A surface crowded with charged side chains is awkward to bind, because a partner must cover its few nonpolar patches without stranding the charges around them. That was the problem at this site on a bacterial NAD(+) diphosphatase, where a helix and a neighbouring strand presented glutamates and arginines around an exposed tyrosine. All structures and binding effects described here were computed, not measured in a laboratory.

The target sequence was: MKFTYCPDCGTKLIQKEIGDEGLMPYCENCKKPLFDMFSTCIIALVVNEYGEAALLRQGYISHQYYNLVSGYMKPGETAEYTAAREVEEEIGVPVERLRFVGTYWFGKKDMLMIGFIAEAKKRELKLSGEVDAAEWVDASRAIDMVHPGGSVSYALLEYYLKEQESIRQKGSSL

The starting design, a 79-residue minibinder, was: GSSMKRFRVVLADGRVVYADHDPSVVIQGRALFVYHDDLEPVTVVLYAPARPGATSEEALREALREKFGTDDFTVEELN

Structure prediction before any mutation:
């Protein structure tokens, strides 16, 4: 988010050279620069003890591709807390463990996405009103049902599948 | 806001973990807690029934008892 007026005092901002930052919006009244703001969200690949992923259908997002659980962080929450909360709110699944995968910049929405693998026991999915449908799908098939390469959903599934393949090869070598 | 509560927990095996709780979050009648387990860098998620009149500490003790099958732990609220 870019500011035209100071959010604290309402004075119109100028552009001022601020050290290594270069030209920045600056409030002459408050004597401070203003930094751009962005949204923070989580995205969670929910997997169960059978190697299945929870996939969601949300028609207002896509009629062709499935999505993963995602949601905005609330002020005061950690990303891990948000992930567990969003999974249970959206699909009714209690999370047992979360593994951090990485962060992803989504430039179209000026958004930082924080990616997790969320481990849960298989159970009936209980959907919020924002989710049209959801199902457990074998992860090896699920990767073909999400938006193709370059999407965060695809990246998380690819990471999980590589992780699982590594475990199988390690076990076979023993 | 700053509604999150943090608890210092000493588990039966002597490990110290820090559990976080948002008292305003109740999902399907349950309170939600998370803590970091540094033995395998993961976040552990715990649940307890959101009982009328129960404090966050009481709910955390119930969740820990359910997970570990023992009362052999200590809980101290920070802040």
């Amino acid at each position: 988010m870019k500011f035209t007026y100071c959010p604290d005092c309402g004075t119109k901002l100028i552009q001022k050279e601020i050290g290594d930052e270069g030209l920045m919006p600056y409030c002459e009244n408050c004597k401070k620069p203003l930094f751009d703001m962005f949204s923070t969200c989580i995205i969670a690949l929910v997997v169960n003890e059978y190697g299945e992923a929870a996939l969601l259908r949300q028609g207002y997002i896509s009629h062709q591709y499935y999505n993963l659980v995602s949601g905005y962080m609330k002020p005061g929450e950690t990303a891990e807390y948000t992930a567990a909360r969003e999974v249970e709110e959206e699909i009714g699944v209690p999370v047992e463990r979360l593994r951090f995968v990485g962060t992803y910049w989504f430039g179209k929405k000026d958004m930082l996405m924080i990616g997790f693998i969320a481990e849960a026991k298989k159970r009936e999915l209980k959907l919020s009103g924002e989710v049209d449908a959801a199902e457990w799908v074998d992860a090896s098939r699920a990767i073909d049902m999400v938006h193709p390469g370059g999407s965060v959903s695809y990246a998380l599934l690819e990471y999980y599948l590589k992780e699982q393949e590594s475990i199988r090869q390690k076990g076979s070598s023993l | 806001g700053s509604s999150m509560k943090r608890f210092r927990v000493v588990l039966a095996d002597g490990r110290v973990v820090y559990a976080d709780h948002d008292p305003s979050v109740v999902i399907q009648g349950r309170a939600l807690f998370v803590y970091h387990d540094d033995l395998e860098p993961v976040t552990v998620v715990l649940y307890a029934p959101a009982r009328p009149g129960a404090t966050s500490e009481e709910a955390l003790r119930e969740a820990l008892r359910e997970k570990f099958g023992t009362d052999d732990f200590t809980v101290e609220e920070l802040n």

The binder's fourth strand lay along the target's strand, with binder T43 and V45 making backbone hydrogen bonds to target L98 and E96. Binder M4, D22, V25, L32 and V34 surrounded Y81 on the target helix, while binder R30 and E40 formed salt bridges with target E88 and R97, respectively. Each design was made from, and compared with, the best so far, which I call the template. Substitutions always refer to the binder.

V42L was predicted to impair binding severely. V42, in the fourth strand, had rested against target R97 and R99, but the leucine design could not be placed reliably on the target. Valine branches close to the backbone and suits a strand, so the longer leucine may have fitted less well beside the paired backbones.

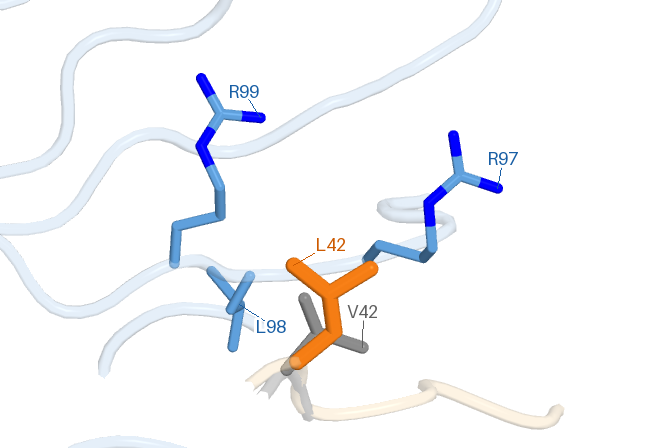
V42L beside target R97, L98 and R99, with the old side chain in gray, the new one in orange and target residues in blue. The close-ups each come from a single predicted structure, whose polar contacts are dashed; only those that persist from model to model count as bonds in the text.

With V25I+L32F+E40S, predicted affinity decreased. The binder shifted on the target: I25 kept target Y81 but lost R85, F32 gave up leucine's contacts with target Y81, A84 and R85, and S40 could not replace the salt bridge to target R97. Binder D20 and F33 picked up contacts on the helix, but the R30 salt bridge and the V34 contact disappeared. No single substitution could be blamed.

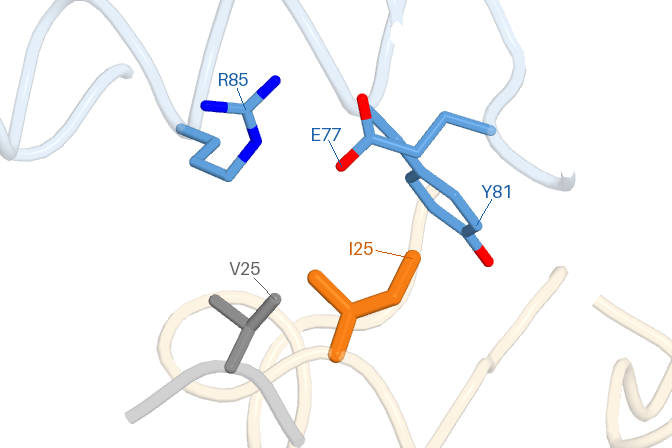
V25I with target E77, Y81 and R85.

L32Y alone greatly reduced predicted binding. Leucine had reached from the third strand to target Y81, A84 and R85, and with tyrosine there was no dependable binding arrangement. Taken with the displaced phenylalanine, this suggested that the space over the helix accepted an aliphatic side chain more readily than a rigid ring.

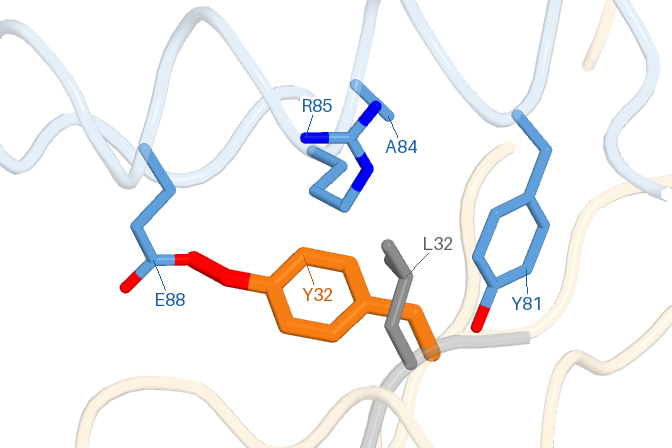
L32Y with target Y81, A84, R85 and E88.

For V25I+Q28M+E40R, predicted affinity fell sharply. The model gave no trustworthy complex, so new contacts could not be read. Arginine at 40 would have faced target R97 with a like charge where glutamate had paired with it. That was a plausible cost, but inseparable from those of enlarging V25 and replacing the lightly engaged Q28.

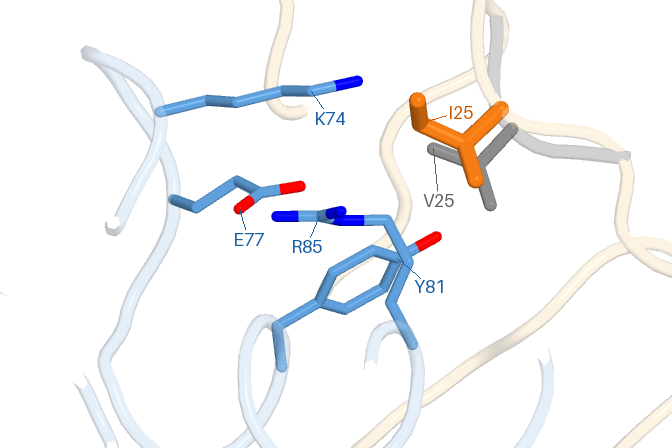
V25I with target K74, E77, Y81 and R85.

I27E was predicted to weaken binding greatly. This loop isoleucine had lain against target R85 and E88, and the glutamate version found no well-defined position. Although R85 might have offered a partner, the substitution probably traded useful nonpolar contact for repulsion from target E88 and E89.

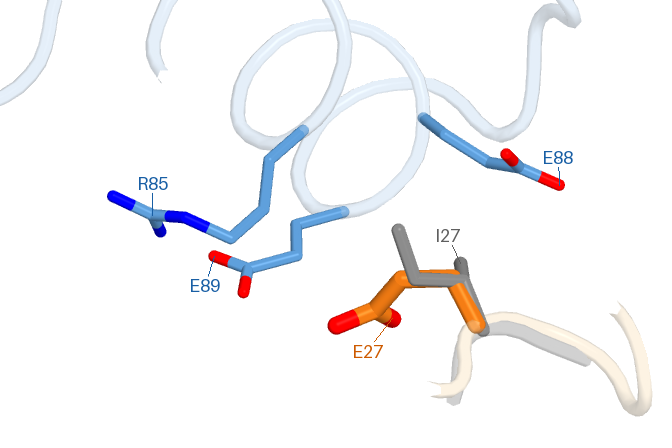
I27E with target R85, E88 and E89.

D22V+I27V+Y47R increased predicted affinity and became the template. V22 preserved the backbone hydrogen bond and contact with target Y81 while removing a negative charge near target E77. V27 lay against target E88 and E89 instead of R85 and E88. R47, in the fourth strand, retained tyrosine's contact with target P94 and its hydrogen bond to the V95 backbone, and added a salt bridge to E88. Binder M4 also gained target T78, and binder Q28 settled against E88. Better charge complementarity was a reasonable explanation, although the credit belonged to all three substitutions together.

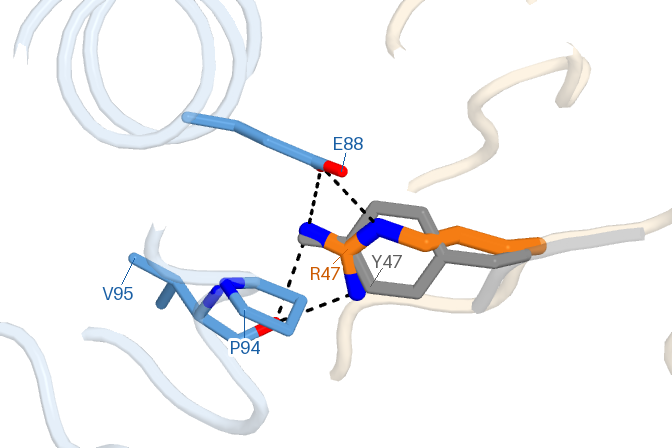
Y47R with target E88, P94 and V95.

After D20V+V22Y+V45W, predicted binding was much reduced. No reliable complex emerged. D20 had only grazed the target and V22 had lain against target Y81, whereas V45 had been tucked against target A84, V95 and E96 within the strand pairing. Tryptophan may have been too large there, though the other substitutions could also have contributed.

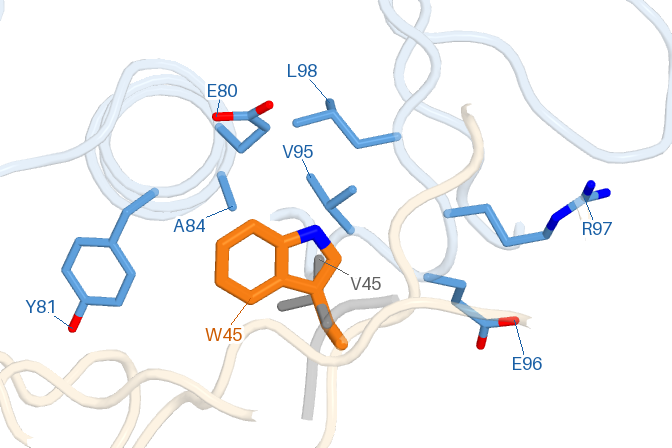
V45W with target E80, Y81, A84 and V95 through L98.

Q28R was predicted to improve binding and was carried forward. Glutamine had simply leaned on target E88, while arginine reached from the same loop to hydrogen-bond with the backbone of target E88, E89 and K126 and to touch G92. Backbone carbonyls near the end of a helix often lack partners, and a long side chain with several donors was probably well suited to them.

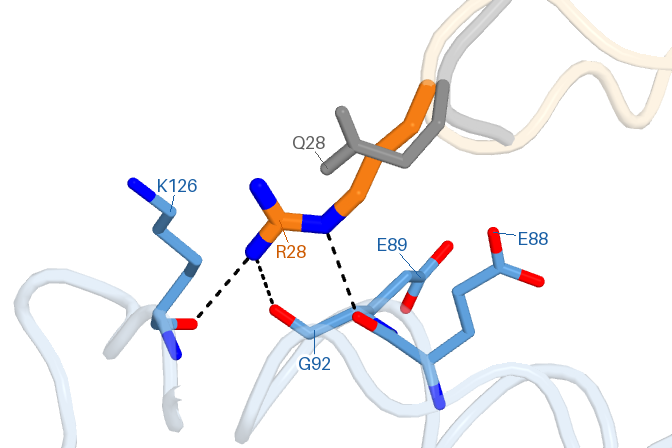
Q28R with target E88, E89, G92 and K126.

With V25L+P41V+R47N, predicted affinity decreased substantially. L25 left target Y81 and R85 for E77, and position 41 remained without a lasting contact. The short N47 only brushed target P94, losing both the E88 salt bridge and the hydrogen bond to the V95 backbone. Binder V27 gained target R85, but two established sets of contacts had been surrendered at once, which probably outweighed it.

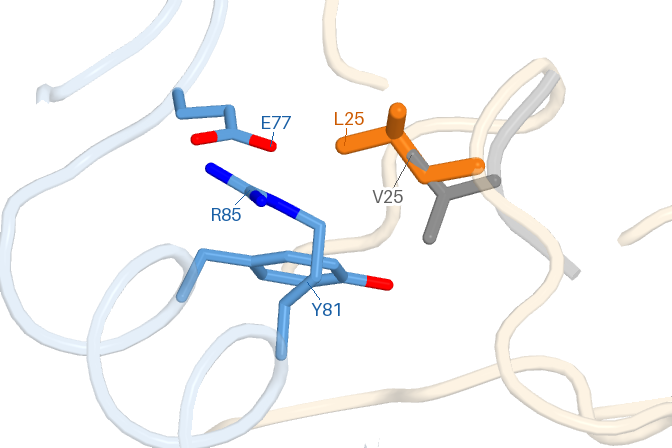
V25L with target E77, Y81 and R85.

V44Y lowered predicted affinity. Valine in the fourth strand had scarcely reached target E96. Tyrosine gained contact with target R97, but neighbouring binder V45 lost target L98, suggesting that the ring was accommodated at the expense of existing interactions along the strand.

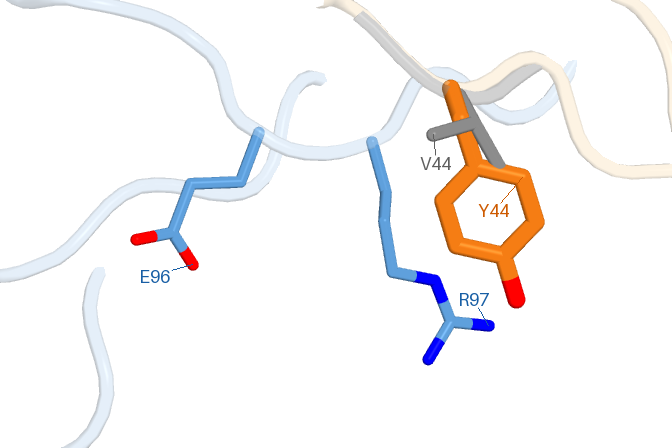
V44Y with target E96 and R97.

Predicted binding was improved by P41R, which joined the template. Neither proline nor arginine at the start of the fourth strand made a persistent contact with the target, so the contacts did not explain the gain. An effect on backbone freedom or overall charge was possible, but remained conjecture.

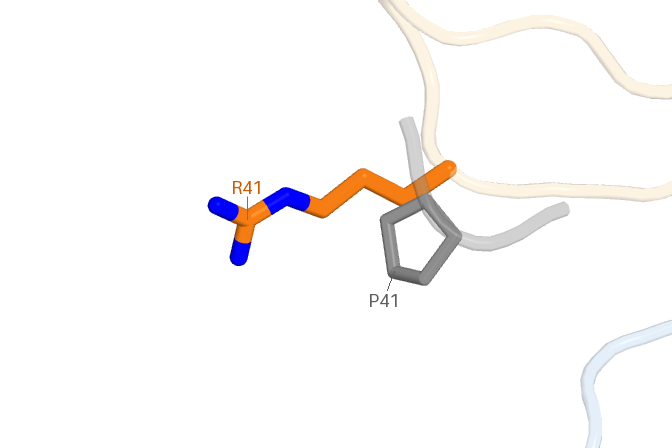
P41R, with no target residue near enough to be drawn.

On this template, V42L reduced predicted binding, though less drastically than in the starting design. Leucine kept target R97 but lost R99, and the salt bridge from binder E40 to R97 disappeared. This supported the inference that compact valine fitted better between those two arginines.

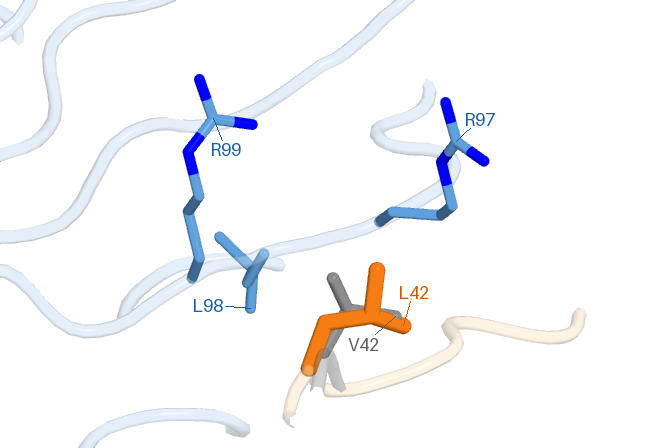
V42L with target R97, L98 and R99.

H21L was predicted to impair binding. Both histidine and leucine, in the second strand, made only glancing contact with target Y81, and the interface offered no evident reason for the loss.

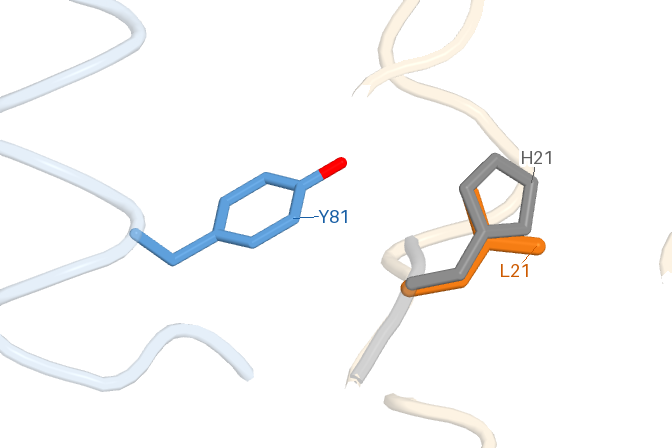
H21L with target Y81.

With V22N, predicted affinity decreased. Asparagine preserved the interactions with target Y81 and added a hydrogen bond to target E77, but binder M4 lost target T78. An exposed hydrogen bond competes with water and may have been worth little. Since the original aspartate had also lacked the M4 contact with T78, a small nonpolar residue seemed to suit this corner better.

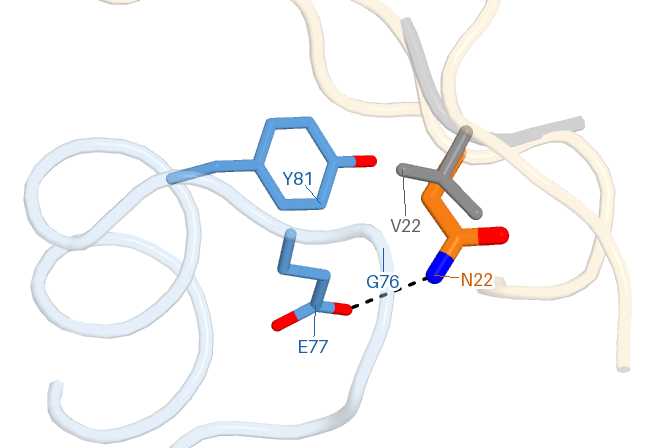
V22N with target G76, E77 and Y81.

S3A+V22N+V42L also reduced predicted binding. Position 3, near the amino terminus, had no stable target contact before or after. N22 again bonded to target E77 while binder M4 lost T78, and L42 again lost target R99 as the binder's E40 salt bridge broke. Alanine did not rescue two substitutions that had each been unfavorable alone.

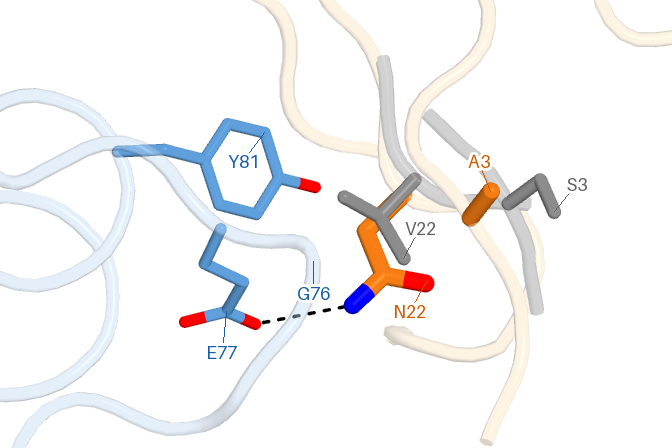
V22N and S3A with target G76, E77 and Y81.

For G1M+V22N+V42L, predicted affinity was lower than the template's. Neither glycine nor methionine at the terminus engaged the target consistently, and the same contacts were gained and lost around positions 22 and 42. The added nonpolar side chain apparently found nothing to bind.

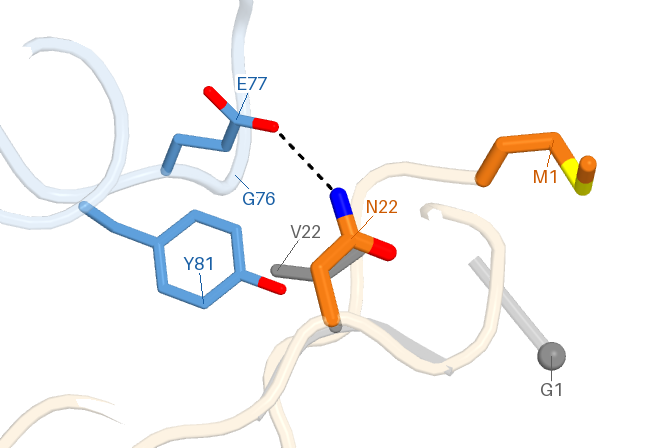
V22N and G1M with target G76, E77 and Y81.

V44Y, now in the presence of binder R41, was predicted to impair binding. Tyrosine again exchanged a marginal contact with target E96 for one with R97, and this time binder E40 lost its salt bridge to that arginine. On both templates, the new ring contact came with the loss of an older interaction nearby.

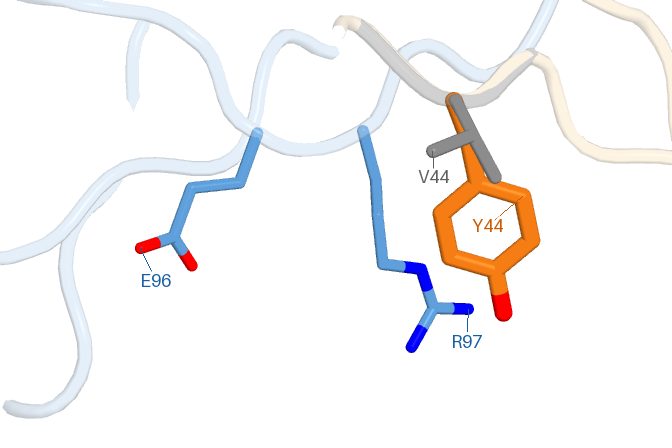
V44Y with target E96 and R97.

With M4F+V22N+V44Y, predicted binding was reduced. F4 added target G76 to methionine's contacts with E77, T78 and Y81, while N22 bonded to target E77 and Y44 met target R97. However, the binder's E40 salt bridge and the contact of its V45 with target L98 were both lost. Phenylalanine was never tested alone, so its own effect remained unknown.

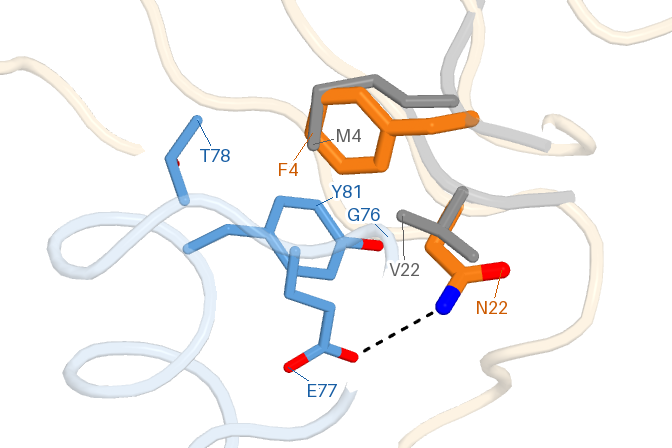
M4F and V22N with target G76, E77, T78 and Y81.

The best design overall carried D22V+I27V+Q28R+P41R+Y47R. Its predicted binding was greatly improved over the start, and its interface was modelled with confidence.

Its sequence was: GSSMKRFRVVLADGRVVYADHVPSVVVRGRALFVYHDDLERVTVVLRAPARPGATSEEALREALREKFGTDDFTVEELN

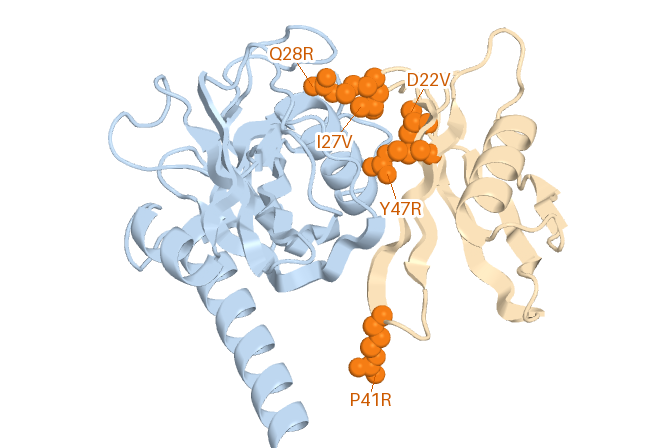
The whole final complex, with the target in pale blue, the binder in pale orange and side chains that differ from the start as orange spheres.

The predictions favored a binder that covered target Y81 and the adjoining helix with modest nonpolar side chains: M4, V22, V25, L32 and V34. Along the target strand, they favored compact binder residues, with T43 and V45 supplying the backbone pairing, V42 lying against target R97 and R99, and E40 pairing with R97. At the acidic end of the target helix, they favored a small nonpolar residue at binder position 27 among arginines, with R30 and R47 forming salt bridges to target E88 and R28 bonding to the target backbone. Arginine at binder position 41 was also preferred, for no reason visible in the contacts.

They disfavored a ring at binder position 32, glutamate at 27, asparagine at 22, leucine at 21 or 42 and tyrosine at 44. Enlarging binder V25 or V45, replacing E40 and shortening R47 were also associated with lower predicted affinity, though only in combinations. Overall, the predictions favored long, positively charged side chains around target E88, and compact ones where the binder already fitted closely.